# Designing a nanobody against a Nevskia MoaD/ThiS family protein

Target sequence: MSYIGTMRITVECYGASQRWCGAELVSLDLGETATVADALGRLAERYPELALRRDTVAVAIGDEIVASGRTLAEDERIALIPPVSGG

Starting nanobody: EVQLVESGGGLVQPGGSLTLSCAASGFTFSDSVMAWYRQAPGKKRELVAYIFEKPFLGYMDSVKGRFTISRDNAKNSVYLQMNSLRAEDTAVYYCAKLSTSISYLLRGVAEYWGQGTLVTVSS

Structure prediction before any mutation:
Amino acid sequence: MSYIGTMRITVECYGASQRWCGAELVSLDLGETATVADALGRLAERYPELALRRDTVAVAIGDEIVASGRTLAEDERIALIPPVSGG
Amino acid sequence: EVQLVESGGGLVQPGGSLTLSCAASGFTFSDSVMAWYRQAPGKKRELVAYIFEKPFLGYMDSVKGRFTISRDNAKNSVYLQMNSLRAEDTAVYYCAKLSTSISYLLRGVAEYWGQGTLVTVSS
């Protein structure tokens, strides 16, 4: 549940990001017009290991990576995606 | 039709520099994950660098600090600045568009390839 004027999202941490966040799932409360960039900023404030590596992390919604300006919605799930390995 | 056209390859001495360019068309470039791969004779094609939107970019270990990937969304182009070139950098370099689907992206699966541009580093 979120306060008036906020929304709650769920962050799924994959690969190395699980160690940086200390969990597979993290909840964030954000402003109602928050973007992916705002979520990353909040996570970096909470998790110093992520802050050191935020330049290497992408965010996905569903099965697709999304740009940092993407507006988030209540109850959305976002995923932290670690650096790409060679295929 | 998706097209990726590389240019800028050539012969350069060890320690030299070269800039590769890739002109893209046929898709929404600003939403794409773009990459450079290379293939030396007798070797597997390998990922050199990739770029989406900051903070999402990266390099193979052997080129870190020497190569810089960049993009210009207004020109639908991706670049690879190669400095301090070594003989081991000799290869055909390919521009690639990677999938934005996470299941394919984590495996480094390219959706489309350019024709390649040859870089030869030799005395």

The site on this MoaD/ThiS family protein centers on its D63–S68 loop, where acidic D63 and E64 precede nonpolar I65, V66 and A67. The binder's CDR3 pairs with the backbone at the acidic end, CDR2 covers the other end, and both reach target V84.

All structures and outcomes here are computed predictions, and none comes from an experiment. Residues are numbered sequentially along each chain, without an antibody numbering scheme. Each variant mutates the template, the best binder so far, and is compared with it.

## 1. P55Y

What happens when tyrosine replaces this CDR2 proline?

Prediction: P55Y ranks far better and becomes the template. Proline rests against target D55, whereas tyrosine reaches L40, A58 and S68 and hydrogen-bonds to the V66 backbone. Binder F56 also gains contact with target T56, and binder L57 pairs backbones with target D55. The larger ring and a less constrained loop probably both help.

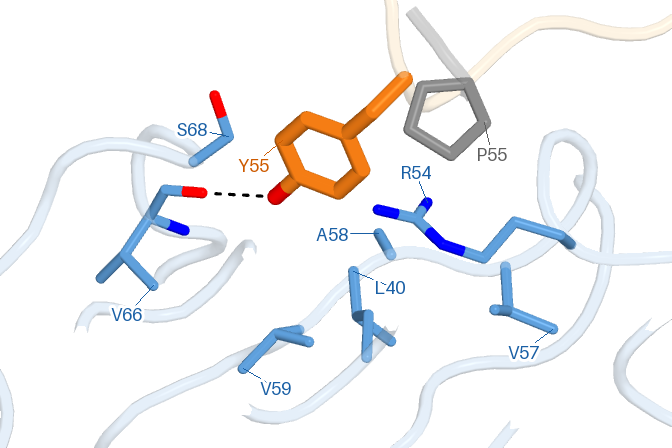
P55Y, with the old side chain gray, the new one orange, and target residues including L40, A58, V66 and S68 blue. Dashes in these pictures mark polar contacts in a single prediction; some don't hold up in repeat predictions, and the text doesn't count them.

## 2. E53D

How does a shorter acid fare in CDR2?

Prediction: E53D ranks worse. Aspartate keeps the hydrogen bonds to target S68 but loses the packing against A67. Binder Y55 also trades target A58 and V66 for A37 and R54, suggesting that glutamate's length helps position the loop.

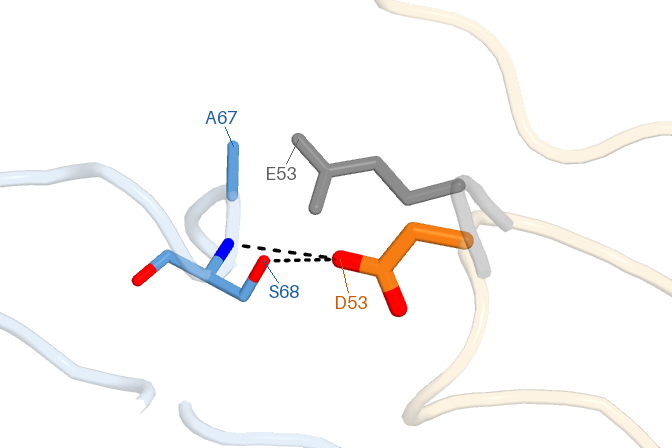
E53D beside target A67 and S68.

## 3. E53F

What does an aromatic ring do at the same position?

Prediction: The calculation strongly disfavors E53F. It finds no reliable binding arrangement, so new contacts cannot be read. Phenylalanine cannot reproduce glutamate's hydrogen bonds to target S68, a plausible cause.

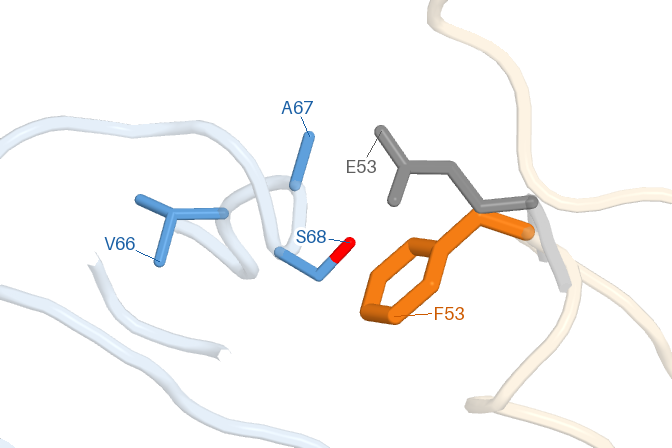
E53F with target V66, A67 and S68.

## 4. L106H

What follows from putting histidine at this CDR3 position?

Prediction: L106H is neutral, and the template stays. Leucine only grazes target I81 and P82, while histidine hydrogen-bonds to the P82 backbone and touches V84. Binder S103 also gains a bond to target D63. These additions may merely repay the cost of taking polar groups out of water.

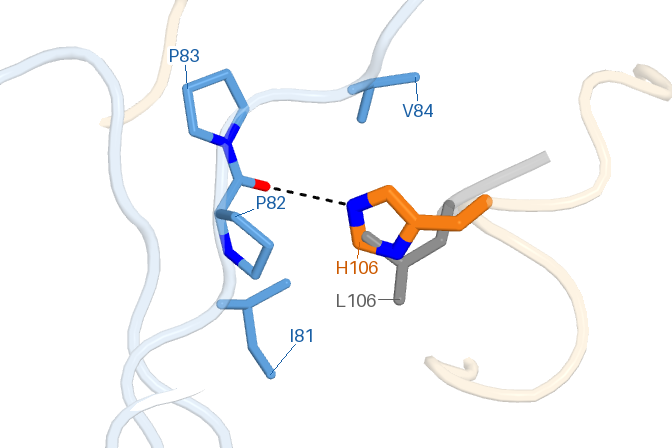
L106H alongside target I81 through V84.

## 5. T100K

How does lysine compare with threonine in CDR3?

Prediction: T100K ranks better and is carried forward. Both residues pair backbones with target I65 and lie against it, but lysine loses the hydrogen bond to E64. The contacts do not explain the gain. Attraction to acidic target D63 and E64 is a reasonable inference, although no salt bridge appears.

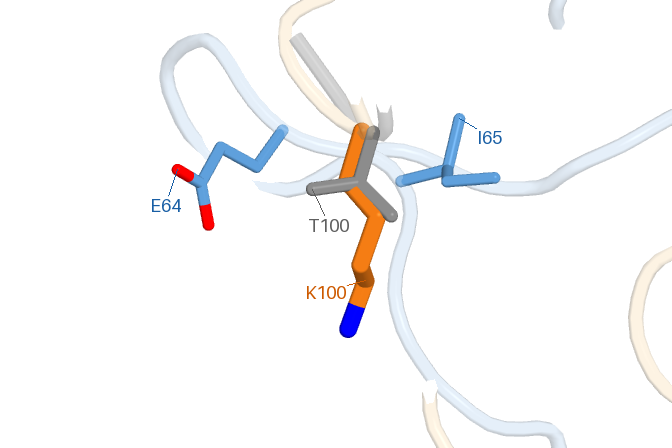
T100K near target E64 and I65.

## 6. Y55I + F56P

What if isoleucine and proline replace the adjacent CDR2 aromatics?

Prediction: The pair is disfavored. I55 meets target T56 and V57 instead of tyrosine's partners, and P56 gives up phenylalanine's broad coverage of target T56–A58, I65 and V84. The binder shifts, its Y50 leaving target V84 and its L57 losing the bond to target D55. Lost aromatic surface is a likely cause, but the mutations' effects cannot be separated.

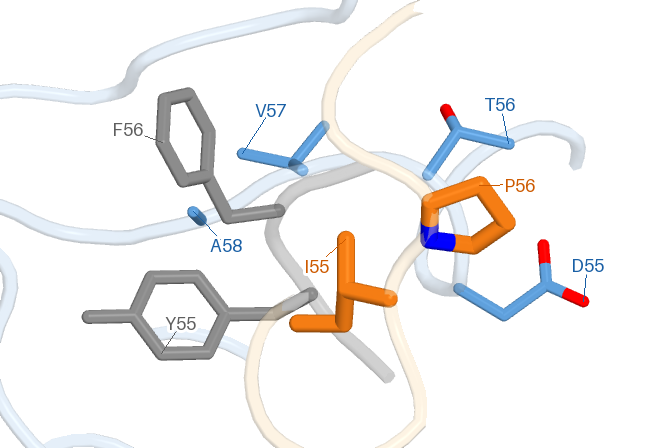
Y55I + F56P with target D55 through A58, the old binder superimposed on the new pose.

## 7. K100Y

How does tyrosine perform in place of the CDR3 lysine?

Prediction: K100Y ranks far worse. Tyrosine preserves the interactions with target I65 and adds packing against E64, so contacts alone do not account for the drop. It fits the idea that positive charge is valuable beside this acidic stretch.

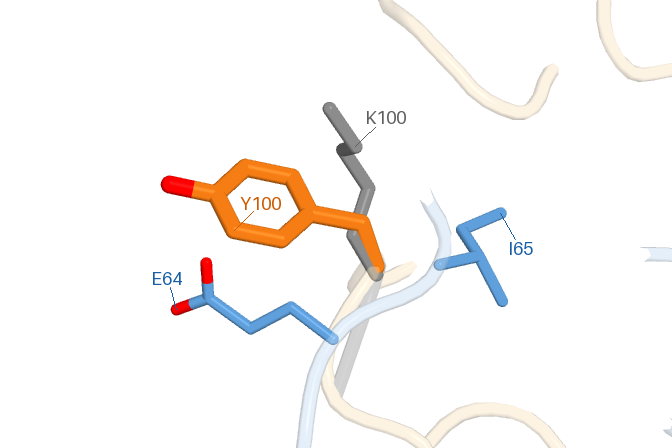
K100Y next to target E64 and I65.

## 8. V33L

What is the effect of enlarging this CDR1 valine to leucine?

Prediction: V33L is deleterious in the model. Valine just brushes target I65, and leucine makes no consistent contact. CDR3 contacts rearrange: binder S103 gains bonds to target D63, while binder K100 and L106 lose packing against target I65 and I81, respectively. The extra bulk may act indirectly by nudging that loop.

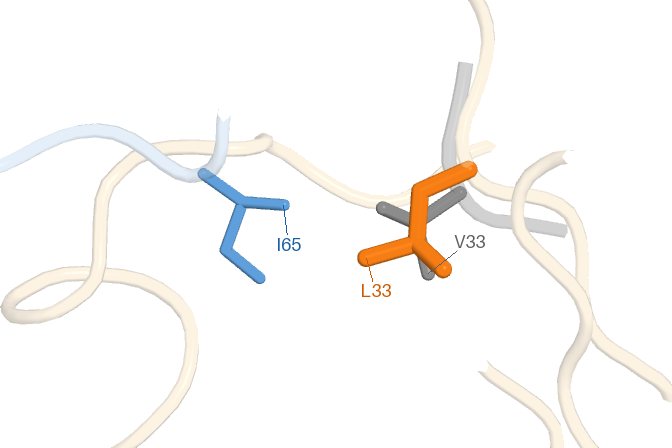
V33L with target I65.

## 9. L106I

Does moving the branch point of this CDR3 side chain matter?

Prediction: L106I ranks about the same and is not kept. Packing against target I81 gives way to backbone hydrogen bonding with S85. As with histidine, this position seems able to exchange contacts at little cost.

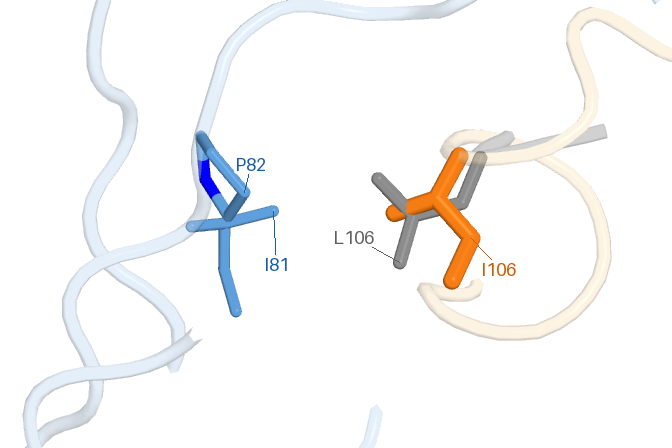
L106I near target I81 and P82.

## 10. E53A

What happens when the CDR2 glutamate becomes alanine?

Prediction: E53A is strongly disfavored. The model cannot place this binder with confidence. A methyl group cannot hydrogen-bond to target S68, and the similar outcome with phenylalanine points to lost polar interactions more than to size alone.

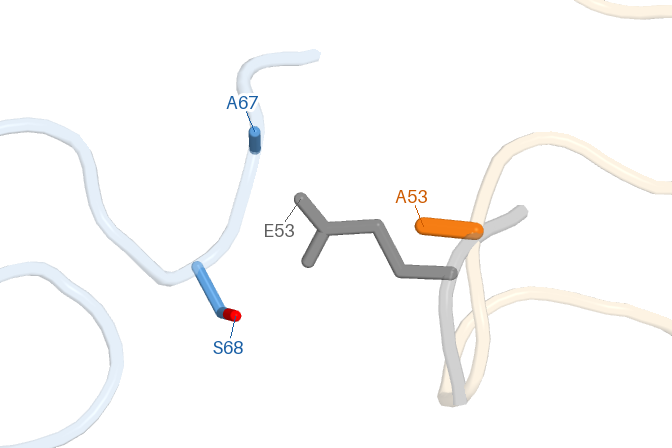
E53A beside target A67 and S68.

## 11. Y50I + K100I

How does the binder respond to isoleucine at both positions?

Prediction: This variant ranks worse. I50 loses tyrosine's packing and hydrogen bond with target V84. I100 keeps the backbone pairing with target I65 and touches E64, but carries no charge. Either loss could contribute.

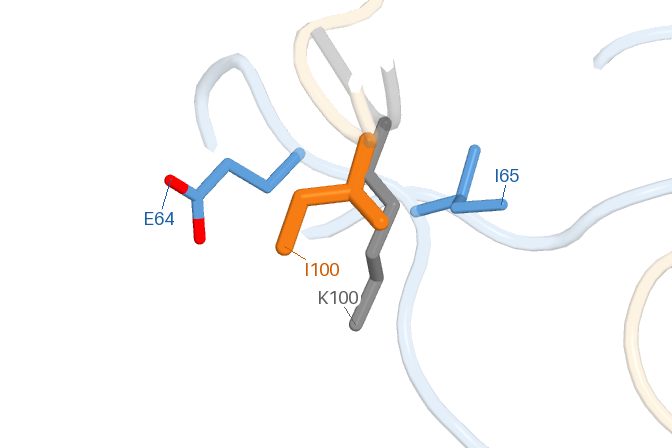
The K100I mutation with target E64 and I65.

## 12. V33K

What does a positive charge do in CDR1?

Prediction: V33K is expected to be strongly deleterious. No dependable pose emerges, even though valine has only a glancing contact with target I65. Together with the leucine result, this suggests that longer side chains fit poorly here, with charge perhaps adding a penalty.

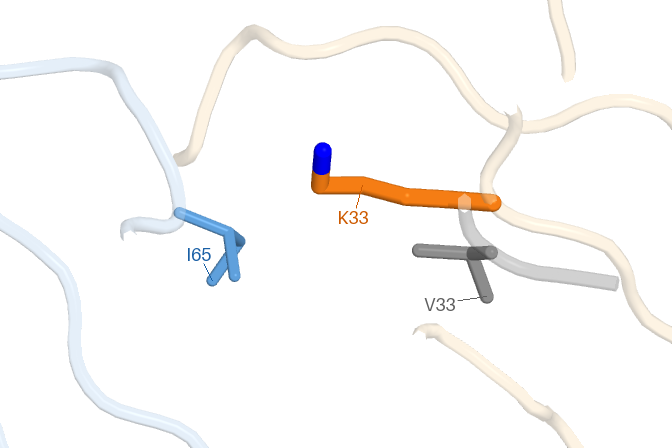
V33K near target I65.

## 13. F52Y + S101N

What comes of adding a hydroxyl in CDR2 and an amide in CDR3?

Prediction: The calculation favors the pair, which becomes the template. Y52 retains the ring's contacts with target I65, V66 and A67 and adds a hydrogen bond to the A67 backbone. N101 loses serine's bond to target D63 and only skims D63 and E64. The new bond may outweigh the lost one, but neither mutation is tested alone.

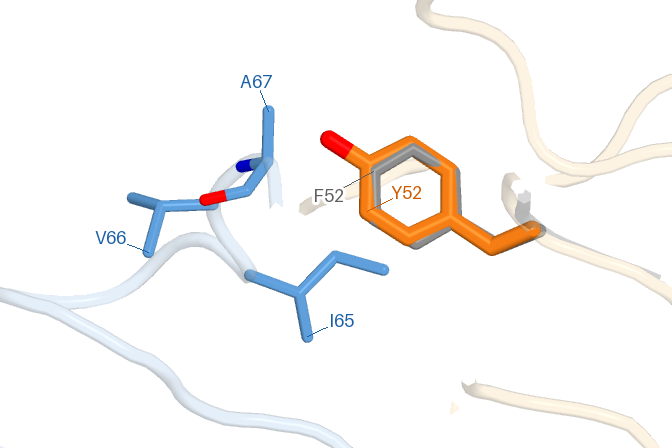
The F52Y mutation with target I65, V66 and A67.

## 14. K100S + L106H

How do serine and histidine fare together in CDR3?

Prediction: The combination ranks far worse. S100 loses both backbone pairing and packing with target I65, and binder F56 also leaves that residue. H106 trades target I81 for P82 and S85. Because L106H alone is neutral on an earlier template, K100S is the likelier cause.

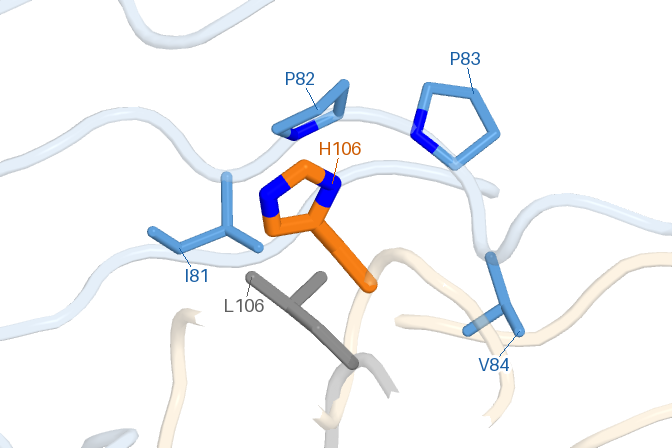
The L106H mutation beside target I81 through V84.

## 15. D31W + F56R

What results from tryptophan in CDR1 with arginine in CDR2?

Prediction: The pair is strongly disfavored by the calculation. Its placement is too uncertain to give contacts. In the template, D31 scarcely reaches target A67, whereas F56 covers a largely nonpolar patch. Burying arginine there could be costly, though tryptophan's bulk may also matter.

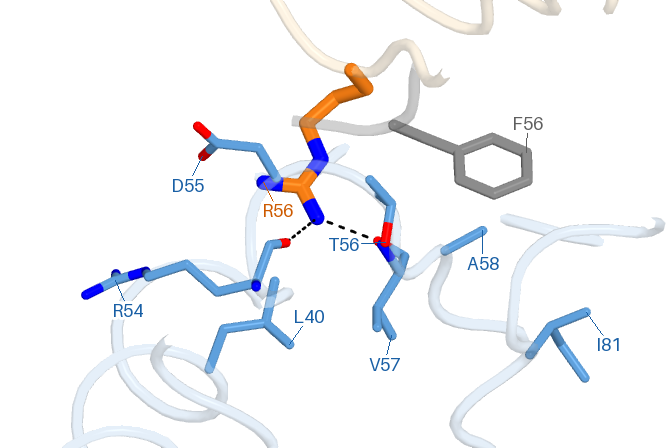
The F56R mutation among target residues including T56, V57 and A58.

## 16. E53V

How does valine compare with the CDR2 glutamate?

Prediction: E53V ranks far worse. Valine keeps no stable hold on target A67 or S68, and binder Y55 loses a hydrogen bond to the target V59 backbone. Again, glutamate appears both to anchor the loop and to position its neighbor.

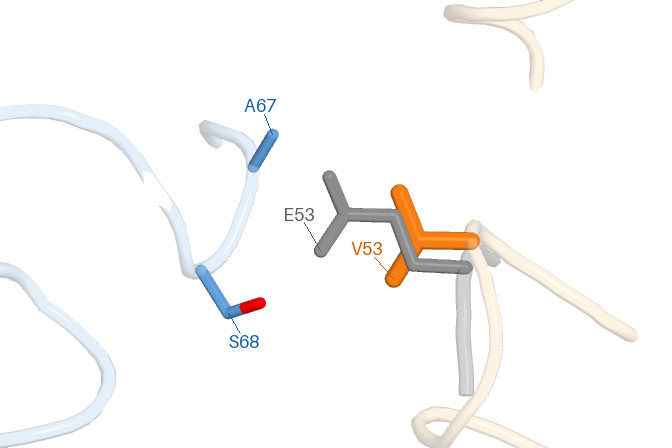
E53V with target A67 and S68.

## 17. V33T + N101I

What if CDR1 gains a polar group while CDR3 loses one?

Prediction: This variant is predicted to be strongly deleterious. The model settles on no trustworthy pose. The original residues only graze the target, V33 at I65 and N101 at D63 and E64, so their contacts offer little explanation, and neither mutation can be singled out.

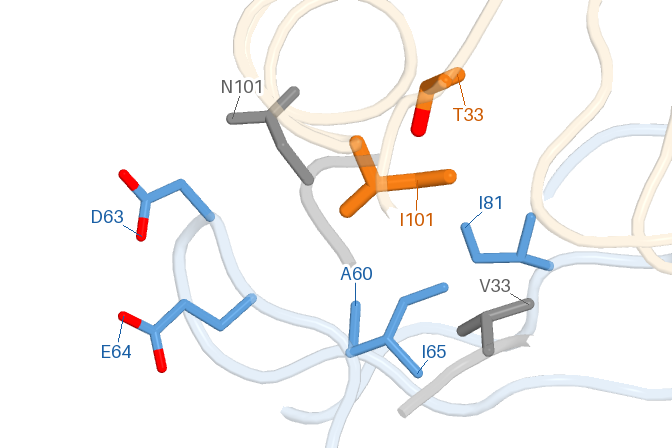
V33T + N101I with target residues including D63, E64 and I65.

## The resulting design

The best design is variant 13, which carries F52Y + P55Y + T100K + S101N. It ranks far better than the starting nanobody, and its interface is predicted with moderate confidence.

Final sequence: EVQLVESGGGLVQPGGSLTLSCAASGFTFSDSVMAWYRQAPGKKRELVAYIYEKYFLGYMDSVKGRFTISRDNAKNSVYLQMNSLRAEDTAVYYCAKLSKNISYLLRGVAEYWGQGTLVTVSS

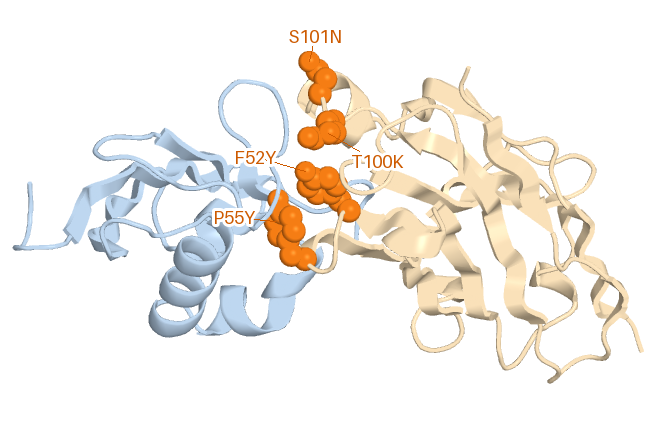
The whole final complex, with the target pale blue, the binder pale orange, and side chains that differ from the start as orange spheres.

## What this target wants from a binder

The predictions favor an aromatic CDR2 that combines nonpolar packing with hydrogen bonds to the target backbone. Binder Y55 has the clearest support, lying against target L40, A58 and S68 and bonding to V59 and V66. Binder Y50 at target V84, Y52 at target I65–A67 and F56 over target T56–A58 complete this surface, though their evidence comes from paired mutations. Binder position 53 favors glutamate, long enough to touch target A67 while bonding to S68.

In CDR3, the favored design pairs the backbones of binder K100 and I102 with target I65 and D63, while nonpolar binder L105 covers target I65 and V84. Lysine is the best residue tried at binder position 100, probably for its charge, and position 106 accepts leucine, isoleucine or histidine about equally.

The calculations advise against shortening binder E53 or making it nonpolar, removing the CDR2 aromatics, replacing K100 with an uncharged residue, or lengthening V33, however little it touches the target.